# Designing a nanobody against a bacterial amidase

An aspartate on a target helix sits among hydrogen-bonding and positively charged groups from the binder, a nanobody. The target is a bacterial N-acetylmuramoyl-L-alanine amidase domain-containing protein.

Target sequence: MIYQAGKYPVLEAILHTSATPGDWWRGKSGEDVLKAFWDWHVNDNGWRKVGYHRVVMPDGEVLHDQRYLRSLYEVGAHVAERNRGTVGICMVPVKTVDRMGEFSDFYTMAQKMAVREYLKDLKGLTDLKWVTGHNDYANKLCPGFKVKTGDWL

Starting nanobody: EVQLVESGGRLVRTGGSLRLSCAASGYTDRGYAMGWFRQAPGKEREVVAAITGTGRRTWYADSVKGRFTISRDNAKNTVYLQMNSLKPEDTAVYYCARLDLDGPSLNAPADDYYWGQGTQVTVSS

Computed backbone of the complex, before any changes:
Amino acid sequence: MIYQAGKYPVLEAILHTSATPGDWWRGKSGEDVLKAFWDWHVNDNGWRKVGYHRVVMPDGEVLHDQRYLRSLYEVGAHVAERNRGTVGICMVPVKTVDRMGEFSDFYTMAQKMAVREYLKDLKGLTDLKWVTGHNDYANKLCPGFKVKTGDWL
Amino acid sequence: EVQLVESGGRLVRTGGSLRLSCAASGYTDRGYAMGWFRQAPGKEREVVAAITGTGRRTWYADSVKGRFTISRDNAKNTVYLQMNSLKPEDTAVYYCARLDLDGPSLNAPADDYYWGQGTQVTVSS
Repeated sequence: MIYQAGKYPVLEAILHTSATPGDWWRGKSGEDVLKAFWDWHVNDNGWRKVGYHRVVMPDGEVLHDQRYLRSLYEVGAHVAERNRGTVGICMVPVKTVDRMGEFSDFYTMAQKMAVREYLKDLKGLTDLKWVTGHNDYANKLCPGFKVKTGDWL
Repeated sequence: EVQLVESGGRLVRTGGSLRLSCAASGYTDRGYAMGWFRQAPGKEREVVAAITGTGRRTWYADSVKGRFTISRDNAKNTVYLQMNSLKPEDTAVYYCARLDLDGPSLNAPADDYYWGQGTQVTVSS
């Protein structure tokens, strides 16, 4: 069992979009993407680190570089009033998320497989109970589709 | 829970100036981007200006660029909107709100987790 800040058991993963243009990822390494997120969350907003725990590139690479991202033992900053005991997983889209749709409208099969595999590993380390989307807690599109726990666990 | 209170709205003449304030309480992290929005009678709420948590970057709607300035004083948990060269079409209820941070800072400042009651600005001809 993993506890964030020594207090909050990890029970939920929340899926996010990076909300970037559909071609924004092209020509960017994983580190380039993390540096951009750092600029937004740390330089612009003054946070200690990028608010997410993991970032998933269009090719399915799951980024975990703790110079930029939070470890599983850290409380995230990715959903107002829902950061404790949750893991923020951000997916970089290959099509602009400008409406509610299906996963495949905005993300790749490699991303779907990578997220499912990561959640399986996370379930082995935690008492993970739910997989949700940012739009379960806020009036917004992110991640651009309705997340159902049964589709991901 | 975040509480936002807008103030400073009043009647002013065309060409006048006015400063709005948005006082925040109830949250411990001053690192959220904030925005000013307005809603005129019979119209949808629109974003007017936005500012990053540190104040490093700002954004303005085309209709107010050069006339309005957003700023913040994080020691006071307050965001300001300085409105100059006011026009009758600026007449609206003005709201402040915390912006959600999925995506580039200020790229699409449309998330409104928290709204205050608003403050009325009326610009007479």

Every structure, gain and loss described here is computed rather than measured. Numbering is sequential along each chain, and residues belong to the binder unless marked as the target's.

Initially, the binder's CDR1 loop meets target W47, CDR2 surrounds that aspartate, target D44, and CDR3 reaches target W40, H134 and K140. Each round mutates the reference, the best design so far.

## CDR3 and the acidic helix

Problem 1. Does P104A/D111Y improve predicted binding?

Solution. No, it makes it worse. A104 still rests against target W40 and Y111 meets target K140, but D100 loses its salt bridge to that lysine and Y114 its hydrogen bond to target E81. Either mutation could be responsible.

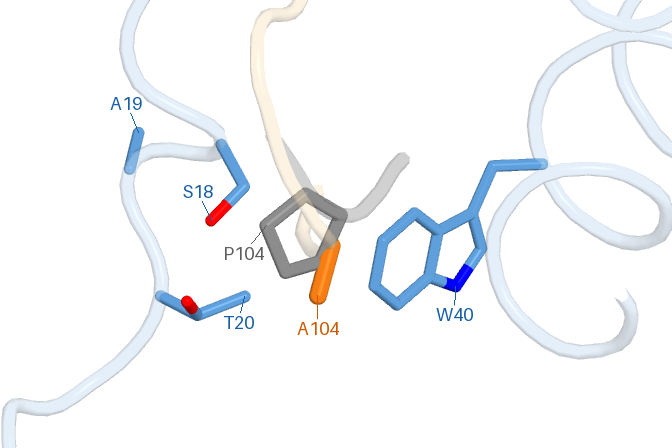
P104A, with the old side chain gray, the new one orange, and target S18, A19, T20 and W40 blue. Each close-up shows one of several predicted models, with close polar atoms joined by dashes; the description keeps to bonds found in a majority of the models.

Problem 2. If built, would R57K/D111R beat the reference?

Solution. Yes, by prediction, and it becomes the reference. K57 preserves the salt bridges to target D39 and D44, while R111 lies against target K140, where D111 only grazed the neighbouring residues. The added packing may help, though neither mutation is tested alone.

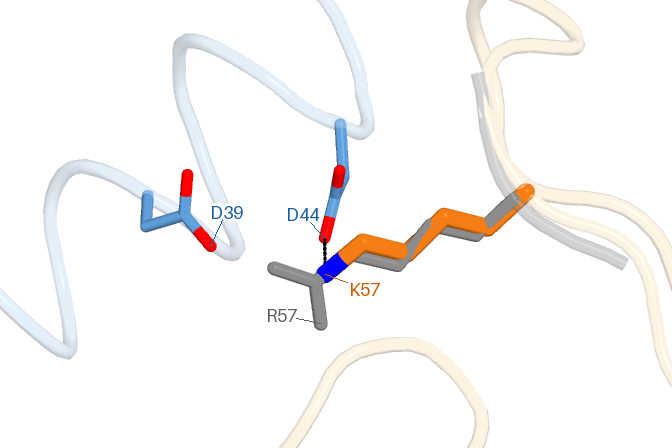
R57K beside target D39 and D44.

Problem 3. Does T52Y/S105V/R111S make the association less stable?

Solution. Yes, much less stable in the model, which finds no reliable pose. T52 and S105 both hydrogen-bond to target D44 in the reference. Tyrosine may be too bulky there, valine lacks a hydroxyl, and serine may not reach target K140 as R111 does.

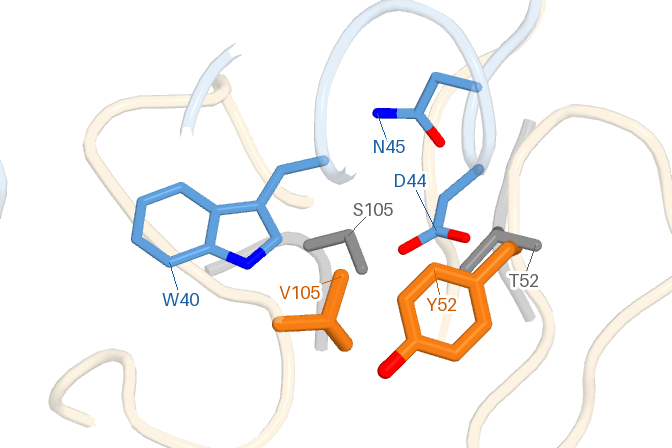
T52Y/S105V near target W40, D44 and N45.

Problem 4. Is R111D/Y113D an improvement or a regression?

Solution. A large predicted regression. Position 111 lets go of target K140, and neither aspartate finds a lasting partner. Elsewhere, K57 loses its salt bridge to target D39 and D102 its hydrogen bond to target Y52, suggesting a wider shift in this version of the binder.

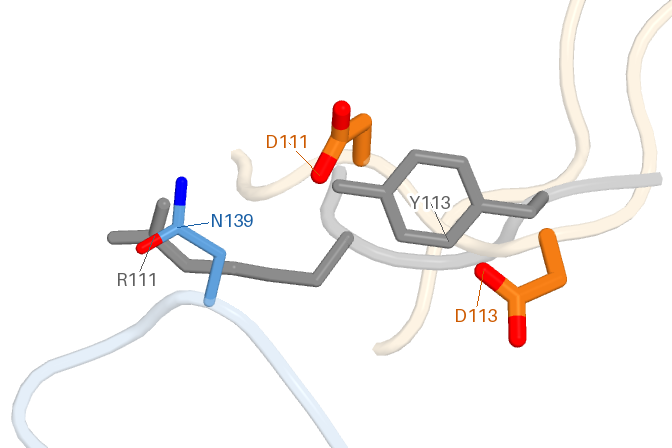
R111D/Y113D near target N139, with the old binder laid onto the new pose.

Problem 5. How does G55Y/D102Q affect the bound state?

Solution. The modelled complex is greatly destabilised, and its geometry is uncertain. G55 has no regular partner, but D102 hydrogen-bonds to target H16, Y52 and H134 and pairs with target K140. Neutral glutamine cannot keep that salt bridge, and tyrosine might also distort CDR2.

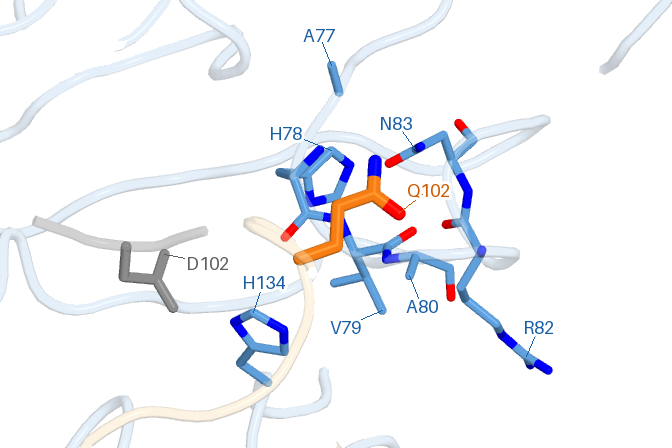
D102Q laid onto the earlier pose, near target H78, A80, N83 and H134.

Problem 6. Does S105G strengthen binding?

Solution. No, predicted binding gets far weaker. Glycine gives up serine's hydrogen bond and packing with target D44 and only brushes target W40. D102 also loses its bond to target Y52, so serine may steady this form of CDR3.

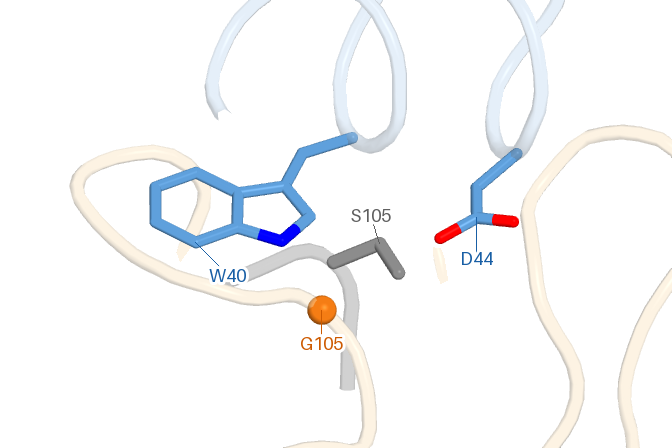
S105G beside target W40 and D44.

Problem 7. Does P104I improve binding?

Solution. No, computed binding is much worse, with no trustworthy pose. P104 sits against target W40. Isoleucine is hydrophobic too, so proline's compact ring or restricted backbone probably matters.

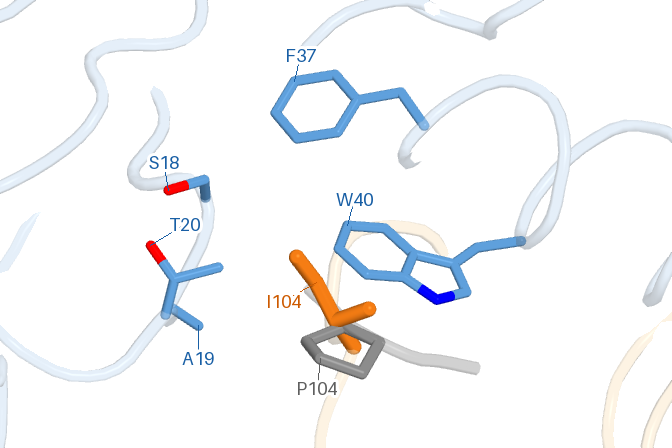
P104I among target S18, T20, F37 and W40.

Problem 8. Would a Y113Q variant outdo the reference?

Solution. Probably not; it is predicted to fall short. Neither side chain holds on to the target here. The bond from D102 to target Y52 disappears, but local contacts do not explain why.

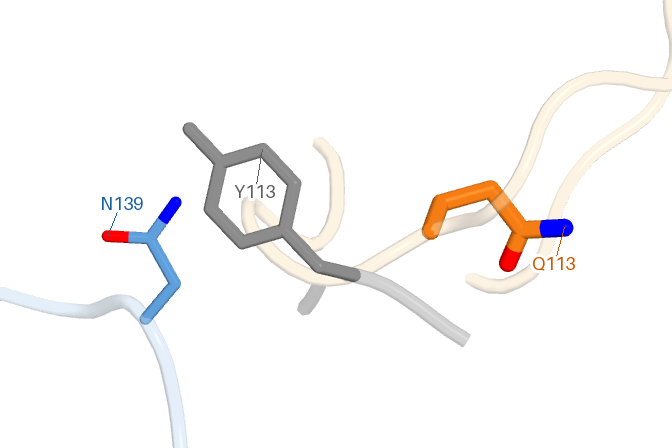
Y113Q near target N139.

## CDR2 along the target backbone

Problem 9. Does T54S/P104L loosen the association?

Solution. Yes, the predicted loss is large, and no dependable pose emerges. T54 hydrogen-bonds to the backbone of target D44 and leans on target N45. Serine keeps the hydroxyl, whereas leucine removes the proline ring. Round 7 casts suspicion on P104L without clearing T54S.

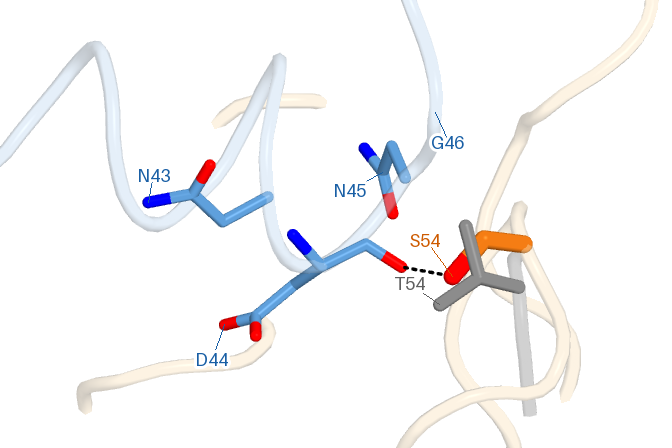
T54S beside target N43, D44, N45 and G46.

Problem 10. Is G53Y/S105G/Y113D a step forward or back?

Solution. A step back in predicted binding. Y53 keeps the backbone bond to target D44 but trades the one to target N45 for packing. G105 and D113 make no lasting contact, and L101 leaves target W47. The loss is smaller than with S105G alone, so the other mutations may partly compensate.

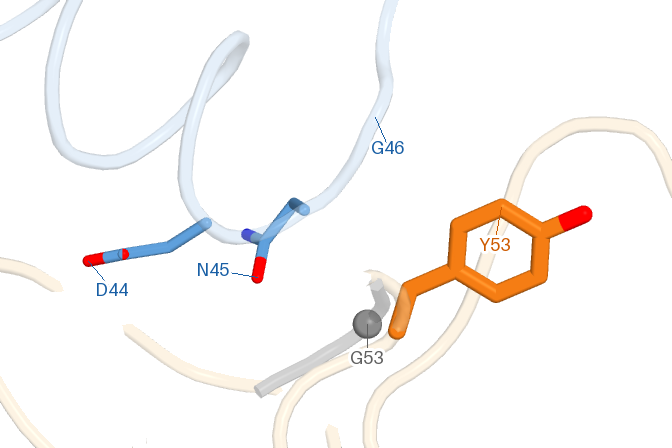
G53Y beside target D44, N45 and G46.

Problem 11. What does T52I do to the bound state?

Solution. It is expected to destabilise it severely, and the binder cannot be placed reliably. Isoleucine branches like threonine but lacks the hydroxyl that bonds to the backbone of target D44. Together with round 3, this suggests a need for a small polar side chain.

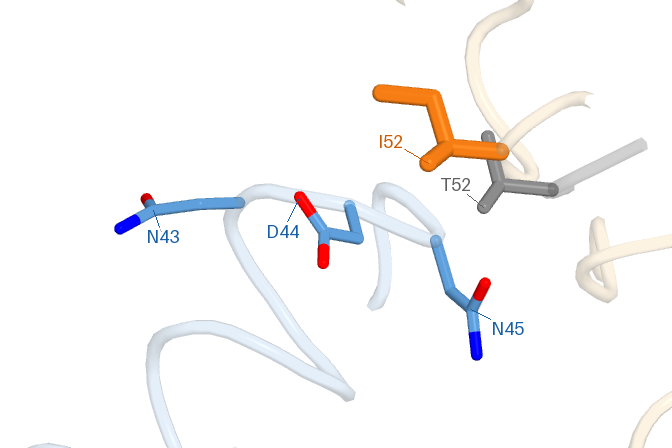
T52I beside target N43, D44 and N45.

## The aromatic pocket and its rim

Problem 12. Does D102P/R111D/D112Y strengthen binding?

Solution. Yes, predicted binding strengthens, and this becomes the reference. D102's polar network gives way to proline packing against target W40, H41 and W47. L101 gains target Y52 and H78, while S105 releases target D44. D111 only skims target K140, and position 112 remains unengaged. Nonpolar packing on aromatic rings plausibly outweighs the lost bonds, but no mutation is isolated.

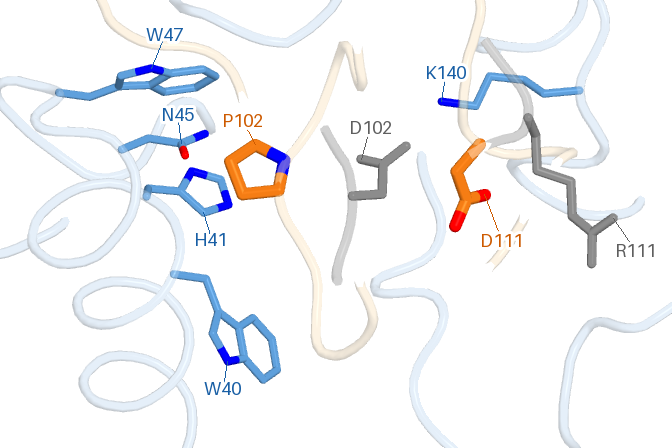
D102P/R111D near target W40, H41, W47 and K140, with the old binder laid onto the new pose.

Problem 13. Does L99R improve binding?

Solution. Yes, by prediction, and it is carried forward. Neither leucine nor arginine keeps contact with the target, though Y27 now meets target E81. The effect may be indirect; the contacts leave its cause open.

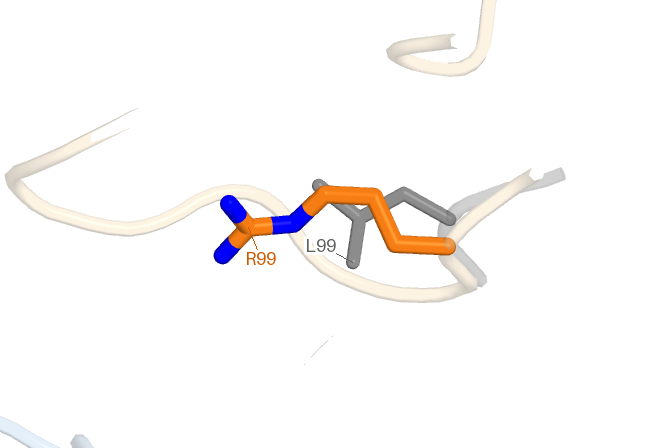
L99R, with no target residue close enough to draw.

Problem 14. If built, would R30L/L101Y bind better than the reference?

Solution. Probably not; it is predicted to fall far short. Y101 stays in the pocket and hydrogen-bonds to target Y52 and A77. L30 keeps target W47 and removes a like charge near target R70, but loses target A77. G31 and T52 lose their hydrogen bonds to target W47 and D44, respectively. The larger ring may displace the other loops, although R30L could contribute.

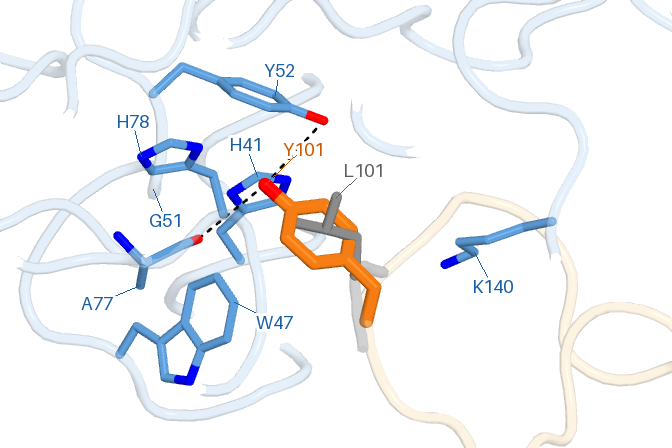
L101Y among target H41, W47, Y52, A77 and H78.

Problem 15. Does G53A make the association less stable?

Solution. Yes, modelled stability drops. Like tyrosine earlier, alanine touches target N45 in place of glycine's backbone hydrogen bond. G31 gains a bond to that asparagine, but T52 loses its bond to target D44. Even a methyl group seems to crowd this turn.

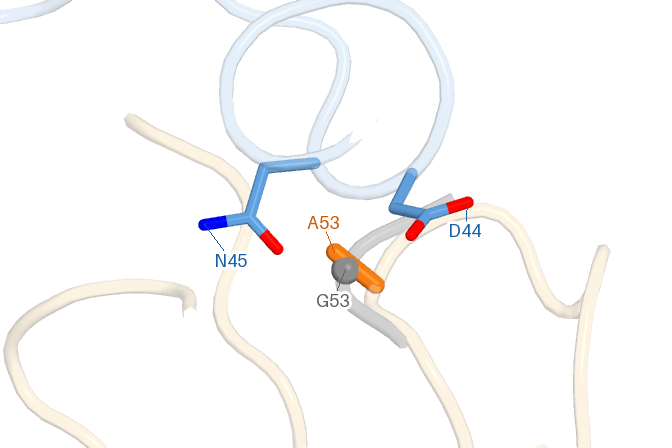
G53A beside target D44 and N45.

## The target loops around A80 and K140

Problem 16. Is D100Y/P104Q an improvement or a regression?

Solution. A large computed regression. D100 hardly reaches the target, whereas Y100 lies along target A77 through A80 and hydrogen-bonds to target N83. However, Q104 keeps target W40 while losing target T20, and L101 loses target Y52. Replacing the proline may again be costly, whatever tyrosine adds.

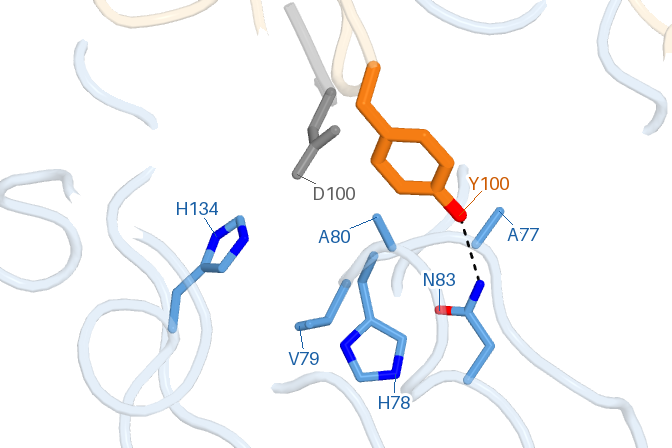
D100Y near target A77, H78, V79, A80 and N83.

Problem 17. How would you characterise the impact of D100V on the bound state?

Solution. It is destabilised in the prediction. Valine adds packing against target H134, and A33 gains a backbone bond to target N45, so contacts do not explain the loss. Aspartate's charge or polarity may suit this position better.

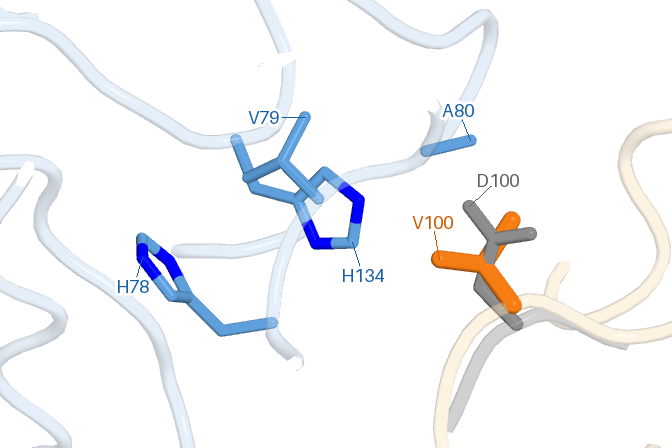
D100V near target H78, V79, A80 and H134.

Problem 18. Does Y113D strengthen binding?

Solution. Yes, predicted binding strengthens, and the mutation is kept. Tyrosine rests on target N139, whereas aspartate settles against target A138 and forms a salt bridge with target K140. Y27 and D100 also engage target A80. The same mutation finds no partner in rounds 4 and 10, so the intervening CDR3 changes may bring the lysine within reach.

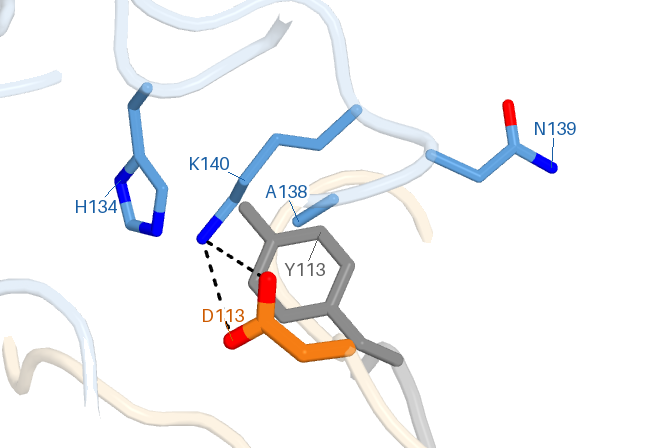
Y113D near target H134, A138, N139 and K140.

## The whole interface

The best design carries R57K/L99R/D102P/D112Y/Y113D, with position 111 back at aspartate. It is predicted to bind far better than the start, and its interface is modelled with confidence.

Final nanobody: EVQLVESGGRLVRTGGSLRLSCAASGYTDRGYAMGWFRQAPGKEREVVAAITGTGRKTWYADSVKGRFTISRDNAKNTVYLQMNSLKPEDTAVYYCARRDLPGPSLNAPADYDYWGQGTQVTVSS

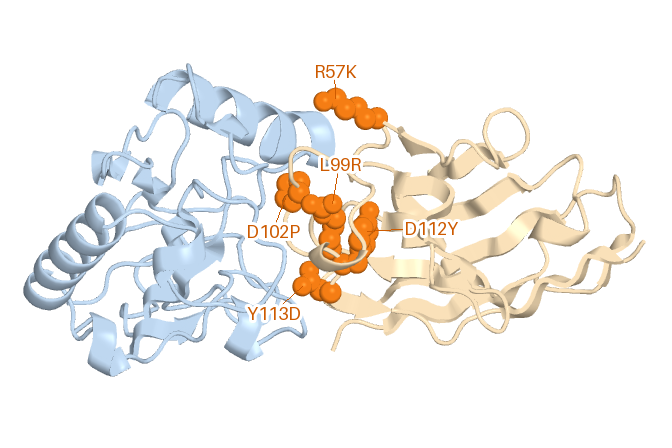
The final complex, with the target pale blue, the binder pale orange, and side chains that differ from the start as orange spheres.

At the acidic helix, the predictions favour a close-fitting CDR2: T52, G53 and T54 for hydrogen bonds around target D44, and positive side chains at 56 and 57 facing target D39 and D44. CDR1 rests on target W47.

In the aromatic pocket, they favour compact nonpolar residues, L101, P102 and P104. Around it they favour aspartate at 100, arginine at 99 and, with this CDR3, aspartate at 113 opposite target K140.

They argue against enlarging G53, placing bulky hydrophobic residues at 52, replacing P104, or removing S105 while it bonds to target D44. Variants with tyrosine at 100 or 101 gain local contacts yet fare much worse, so weigh each new contact against what the rest of the interface loses.